Designing a minibinder against a rhodanese-like protein

The site on this target, a rhodanese-like domain-containing protein from Myxococcota, posed a problem of mixed chemistry. Greasy and aromatic side chains lay among charged ones, chiefly arginines, across helices and loops. A binder had to cover nonpolar surface without leaving the nearby charges stranded away from water.

Target sequence: MRRLWWVLVFVLVGCGSSIHATGHDPLPDSHRVSGEQAMRLVIRGAILVDVSHHMDYAGRHLQGAINIPITELQERLEELPRDRPIVVYSRDGADAPRADLVLRAAGFDVHLLGTFARWNARDDA

Starting binder, 67 residues: DEEEAALDFLLFMRDNGLDVVEADGERPSKAFVRREFVKMLAKKYGEREARRLAEEYFDRLYRHFMQ

Backbone model:
């Protein structure tokens, strides 16, 4: 009776201690996009979101990106349209995986670019 | 074929560093951007097709992606 019940609970709840073993911050590869894939999404109406600190965004960002710092993202979700895909990145990539999790948990169609540099990933210099 | 032209324009911007907004960054003139875009298209499609695509799409692409 009890041997299969824990499987359903752990799958649904995400198994607190087991979730820690699987990594709560891993990049979900199934939602990760290349720079060109991100460009195609933007052409088709996706919103490009930079979750870097305000100073990093002000210093340098991708043309057309809006800034919602990761520390403000949860409180500012209503600023984002729900009927268009979201492409998320951060300057150094540190905050983008968390932004991906926050937006996906809120029900957005999210695509993880990761870093600013990944948009330009064809540079072999 | 507008979607393909848009992708060509974004890839052109990437290859020329035009897709980055910087606090003290300078921007080339629209005329310069058009000439360089036509050069890139000519490598891919030949000169006649490059001019046709730029004539049809450049102003809209520039306004949408570089303002």
């Amino acid at each position: 009776m009890r041997r299969l019940w824990w499987v359903l609970v752990f799958v649904l709840v995400g198994c607190g201690s087991s979730i820690h073993a699987t990594g709560h911050d891993p990049l979900p590869d199934s939602h990760r996009v290349s720079g060109e894939q991100a460009m195609r999404l933007v052409i088709r109406g996706a919103i490009l979101v930079d979750v870097s600190h305000h100073m990093d965004y002000a210093g340098r960002h991708l043309q057309g990106a809006i800034n919602i710092p990761i520390t403000e993202l949860q409180e500012r979700l209503e600023e984002l349209p729900r009927d268009r895909p979201i492409v998320v990145y951060s300057r150094d990539g540190a905050d983008a995986p968390r932004a991906d999790l926050v937006l996906r948990a809120a029900g957005f169609d999210v695509h993880l670019l990761g870093t600013f540099a990944r948009w330009n990933a064809r540079d072999d210099a | 074929d507008e979607e393909e032209a848009a992708l060509d324009f974004l890839l052109f911007m990437r290859d020329n560093g035009l897709d980055v907004v910087e606090a003290d960054g300078e921007r080339p003139s629209k005329a310069f951007v058009r000439r360089e875009f036509v050069k890139m298209l000519a490598k891919k499609y030949g000169e006649r097709e490059a001019r046709r695509l730029a004539e049809e799409y450049f102003d809209r692409l520039y306004r949408h992606f570089m303002q």

All structures and effects on binding described here were computed, and none was measured in a laboratory. Each trial applied one or more swaps to the baseline, the best design up to that point, and was compared with it.

Trial 1. D19I replaced a binder loop aspartate that hydrogen-bonded to target W119 and paired backbone to backbone with target Q63. The variant came out behind in the prediction. Isoleucine kept the backbone bond and lay against W119, but that contact apparently did not repay the lost hydrogen bond.

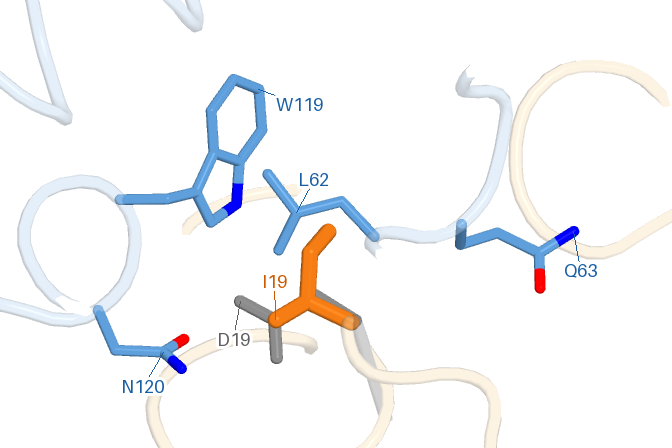
D19I near target Q63 and W119, with the old binder laid onto the new pose, the old side chain gray, the new one orange and target residues blue. Only one of the repeated predictions is pictured each time, with dashes for its possible hydrogen bonds; the discussion ignores those that don't recur across predictions.

Trial 2. V20F, M66H and Q67I were made together. The binder's loop residue V20 had rested on target R60 and F116, while M66 in helix 3 grazed target Q63 and Q67 hydrogen-bonded to it through the backbone. This design ranked far worse. Its placement on the target was too uncertain to read new contacts from, and no single swap could be blamed.

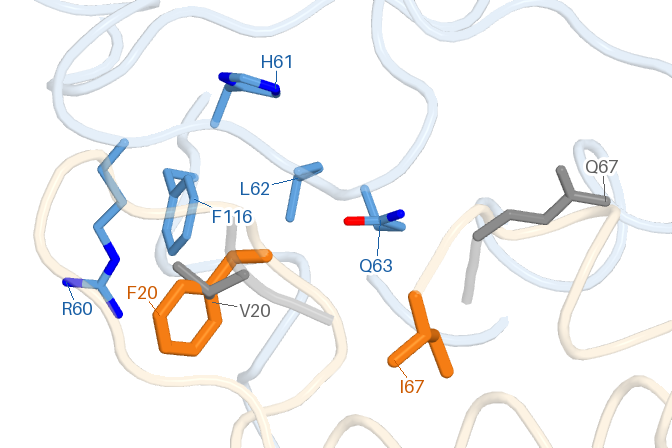
V20F and Q67I with target R60, Q63 and F116.

Trial 3. E3M removed a glutamate in binder helix 1 that touched target I43 and formed a salt bridge with target R44. The prediction was essentially unchanged. Methionine only brushed I43, and binder Q67 lost its bond to Q63, so neither that bond nor the salt bridge seemed essential.

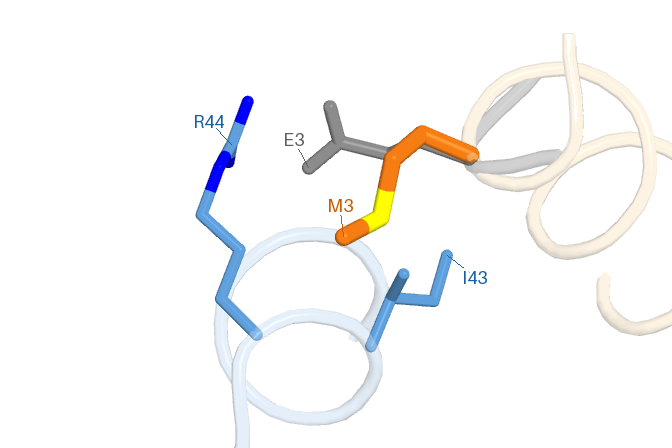
E3M beside target I43 and R44.

Trial 4. L7F enlarged a helix 1 leucine that lay against target R40 and I43. It ranked better and became the baseline. Phenylalanine kept both contacts and reached target E36 and M39 too, while binder R14 gained a salt bridge with E36 and Q67 lost its bond to Q63. The broad ring probably covered this helical surface more fully.

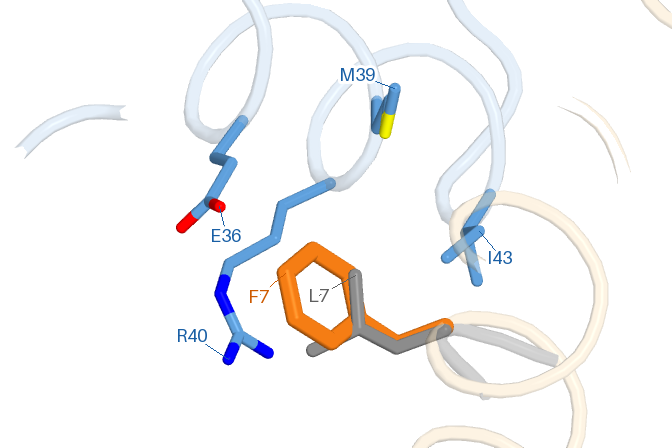
L7F with target E36, M39, R40 and I43, the old binder laid onto the new pose.

Trial 5. D19F put an aromatic ring in place of the binder aspartate bonded to target W119 and Q63. The design came out ahead in the prediction, and F19 joined F7 in the baseline. The backbone bond survived, and the ring settled against target L48, L62, Q63 and W119. It likely paid for the lost hydrogen bond by reaching leucines that isoleucine had missed.

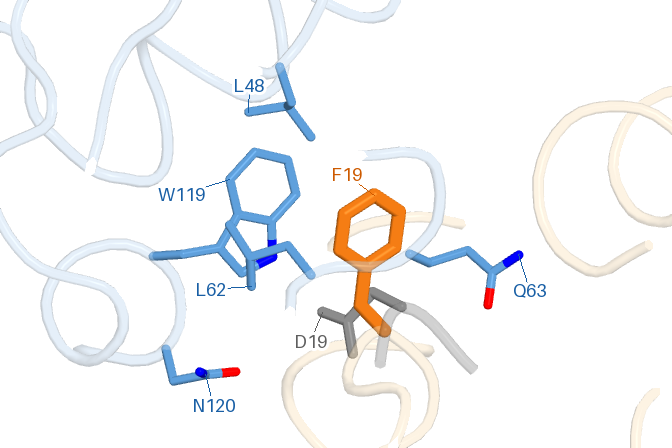
D19F among target L48, L62, Q63 and W119.

Trial 6. F19G, A23P and M40H came as a set. Binder F19 had occupied the patch around target W119, loop residue A23 had touched target G59 and bonded to its backbone, and binder M40 in helix 2 had no lasting target contact. The result ranked about level with the baseline, which was kept. Glycine retained only the backbone bond to Q63, proline lost its backbone bond but met target A58 and G59, and binder M13 reached Q63. The ring was therefore dispensable in this combination, perhaps because the other changes compensated.

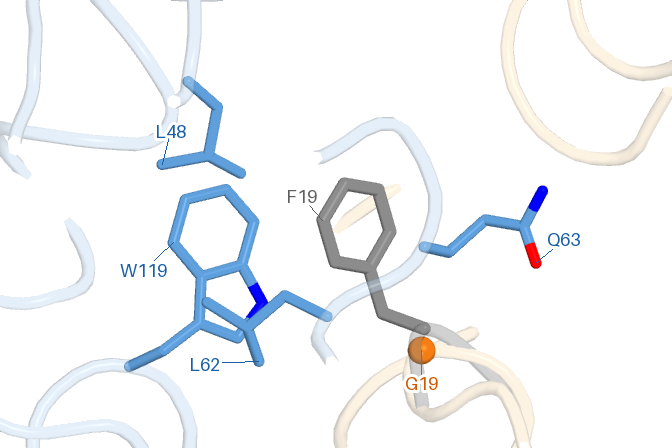
F19G with target L48, L62, Q63 and W119.

Trial 7. E3D, D15G and F19I altered the binder glutamate paired with target R44, a helix 1 aspartate without a stable partner, and the loop's ring. Together they fell far behind in the prediction. D3 touched target I43 but made no salt bridge, G15 made no lasting contact, and I19 kept the backbone bond and W119 but missed both leucines. Isoleucine's poor showing in trial 1 made it a suspect, though glycine could also have loosened the helix.

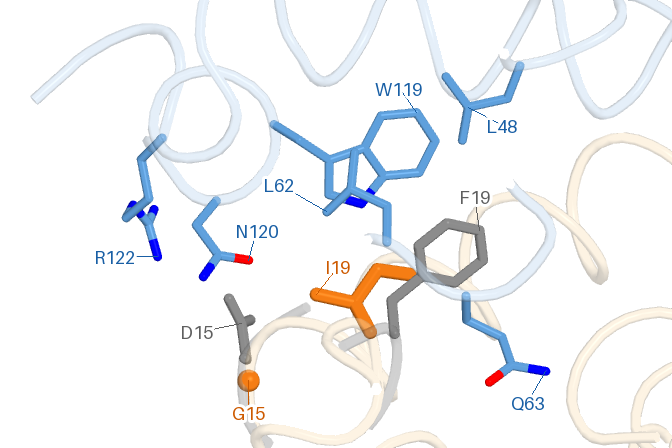
F19I and D15G with target L48, L62, W119 and R122.

Trial 8. E3A, V20F and A23I changed the binder residues facing target R44, the R60 and F116 pair, and G59, respectively. The ranking was far worse. A3 lost the salt bridge and hardly reached I43, while F20 and I23 kept their predecessors' partners, so the contacts explained little. V20F had now appeared in two poor designs, suggesting limited room there, but it was never tested alone.

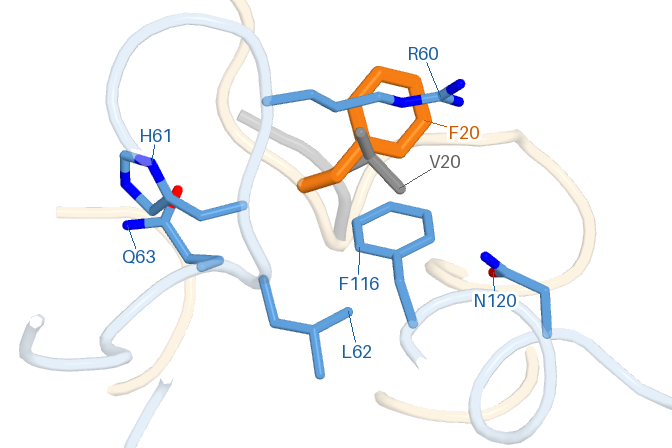
V20F beside target R60 and F116.

Trial 9. R14M took the charge from a binder helix 1 arginine that formed a salt bridge with target E36 and lay along target M39 and N120. This one swap left the design far behind in the prediction. Methionine still met M39 and N120 and added target R122, but could not pair with E36. Losing that charge pair was the likeliest cause.

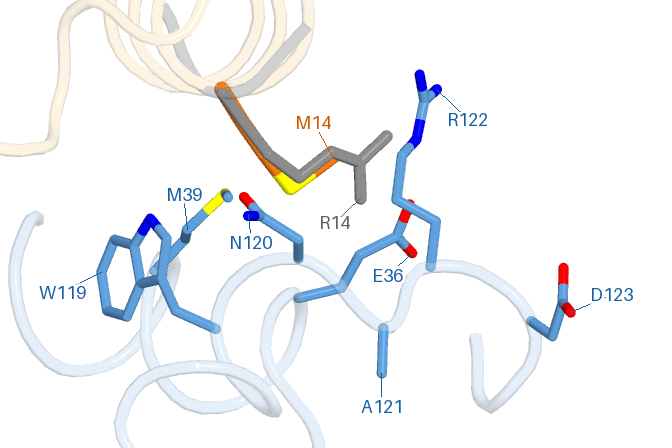
R14M with target E36, M39, N120 and R122.

Trial 10. L10A, R14K and E22Q were combined. Binder L10 had sat on target M39 and I43, R14 had paired with target E36, and loop residue E22 had leaned on target R60. The variant ranked far worse. A10 and Q22 kept their partners, but K14 made no salt bridge despite its charge. Binder F7 and L11 lost E36 and A6 lost I43, although F65 gained a backbone bond to Q63. Helix 1 seemed less well seated, whether through the smaller alanine, the lysine or the combination.

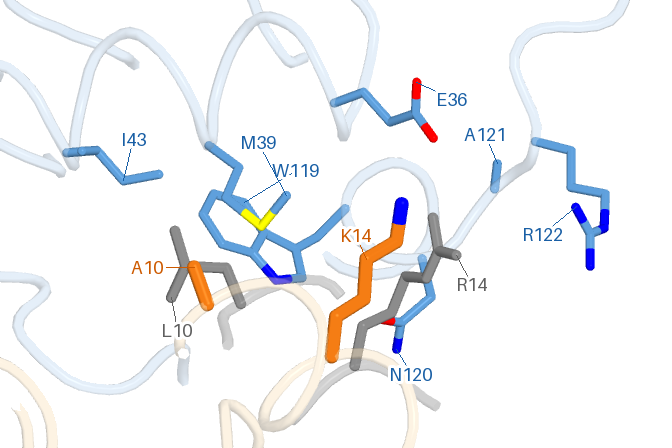
R14K and L10A with target E36, M39, I43 and N120.

Trial 11. F65L shrank a binder helix 3 residue that in the baseline touched target I43. The prediction put it far behind. Leucine left I43 and merely skimmed target Q63, binder F19 lost target L62, and M66 gained a backbone bond to Q63. The larger ring may have helped hold neighboring parts of the binder in position.

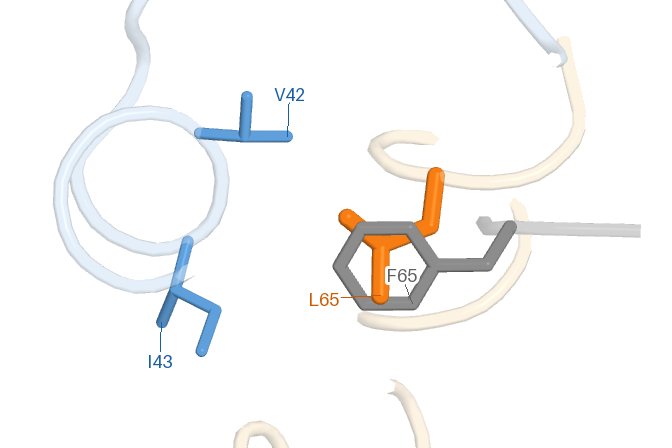
F65L near target V42 and I43.

Trial 12. E22H exchanged the binder loop glutamate resting on target R60. The ranking hardly moved, and the baseline stayed. Histidine rested on R60 as well, and binder D15 gained a backbone hydrogen bond to target R122. A negative charge at position 22 appeared to be optional.

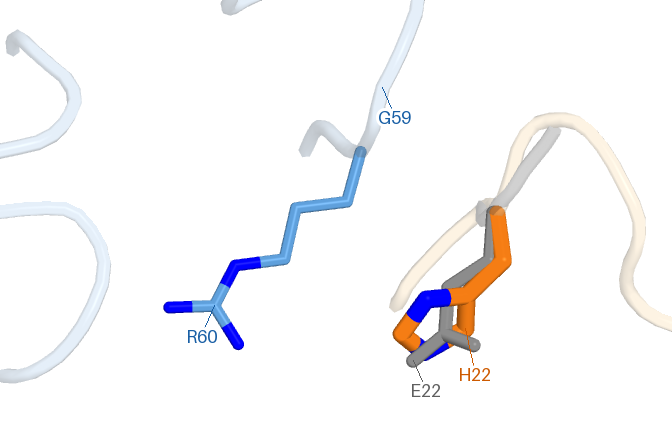
E22H beside target G59 and R60.

Trial 13. F19R put arginine where the binder's ring met target L48, L62, Q63 and W119. It ranked far worse. Arginine kept Q63 and W119 and added a hydrogen bond to the Q63 backbone, but lost both leucines. Since glycine had been tolerated in trial 6, lost packing was probably only part of the cost, and a bulky positive group may have suited this largely nonpolar patch badly.

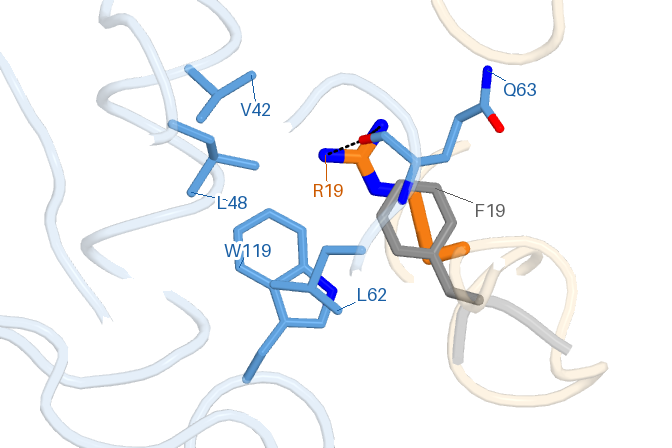
F19R with target L48, L62, Q63 and W119.

Trial 14. L11K, A23P and M40W were introduced together. Binder L11 had lain against target E36 and M39, A23 had touched and bonded to target G59, and binder M40 had no regular target partner. The trio came out ahead in the prediction and entered the baseline. K11 only grazed E36 and M39, P23 kept touching G59 without the backbone bond, W40 made no lasting target contact, and binder E3 gained a salt bridge with target R40. Proline might have stiffened the loop, or lysine suited the nearby E36, but no swap could be credited individually.

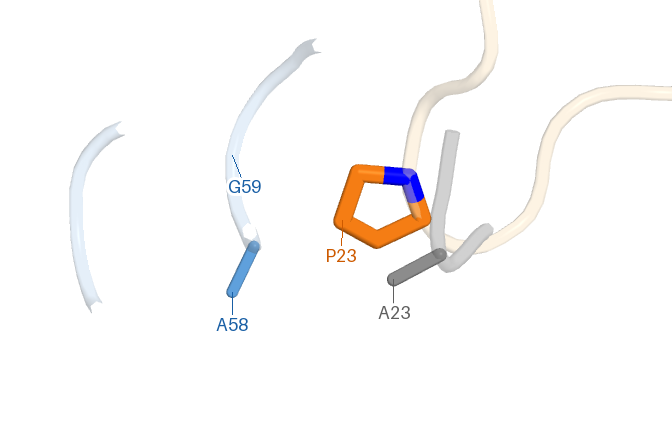
A23P near target A58 and G59, the old binder laid onto the new pose.

Trial 15. L10M replaced the binder leucine seated on target M39 and I43. The design ranked worse. Methionine kept both and added target V42 and W119, while binder E3 leaned on target R44 and F19 lost target L48. The longer, more flexible chain may have disturbed the neighboring ring, so extra contacts did not mean a better fit.

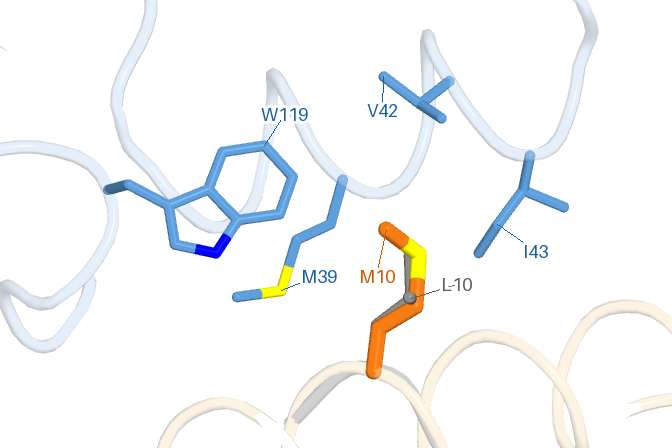
L10M among target M39, V42, I43 and W119.

Trial 16. E2A, E4I and D15E changed three acids in binder helix 1. E2 had brushed target W5, while E4 and D15 formed salt bridges in the baseline with target R40 and R122, respectively. This design came out far behind in the prediction. None of the replacements held a target contact, and binder E3 also lost its bridge to R40. The missing charge pairs were a plausible cause, though their separate shares were unknown.

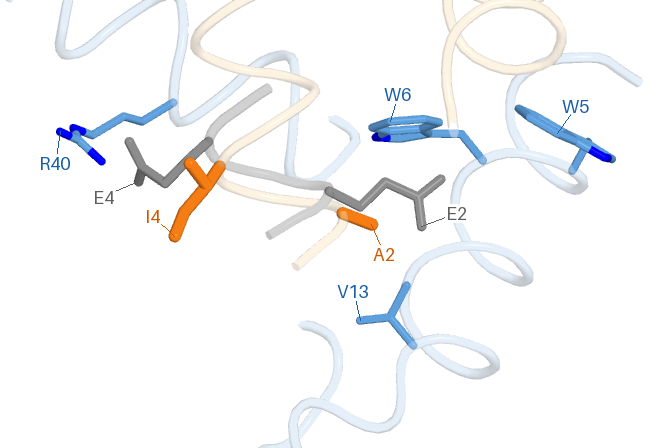
E2A and E4I with target W5, W6 and R40.

The best design overall came from trial 14 and carried L7F, L11K, D19F, A23P and M40W. It ranked far better than the start, and its interface was predicted with confidence.

Final binder: DEEEAAFDFLKFMRDNGLFVVEPDGERPSKAFVRREFVKWLAKKYGEREARRLAEEYFDRLYRHFMQ

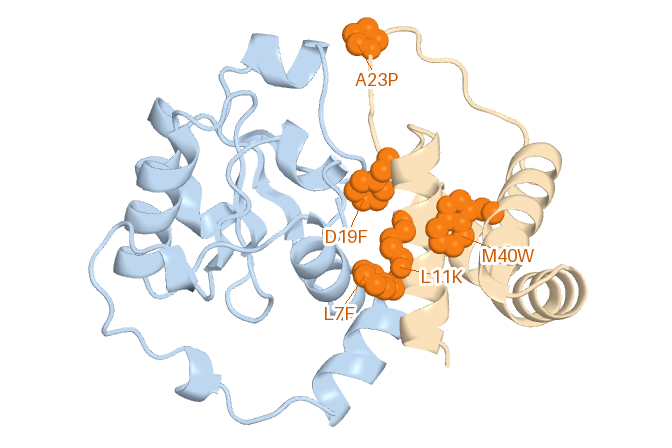
The whole final complex, with the target pale blue, the binder pale orange and side chains that differ from the start as orange spheres.

For this target, the predictions favored a binder helix with a nonpolar center and charged edges. Phenylalanine at 7 and leucine at 10 covered target M39 and I43, and arginine at 14 paired with target E36. Acids at 3, 4 and 15 met target R40, R44 and R122, although position 3 tolerated methionine.

In the binder loop, the predictions favored phenylalanine at 19 against target L48, L62 and W119, with backbone bonds from 19 and 21 to target Q63 and H61. Valine at 20 fitted against target R60 and F116, position 22 accepted histidine, and 23 accommodated proline. Phenylalanine was preferred at 65, though it was not among the final design's main contacts. The swaps to avoid were isoleucine or arginine at 19, methionine at 10 or 14, and leucine at 65. Evidence from combined swaps also argued, less firmly, against a ring at 20 and against disturbing the acids that faced the target's arginines at binder positions 4 and 15.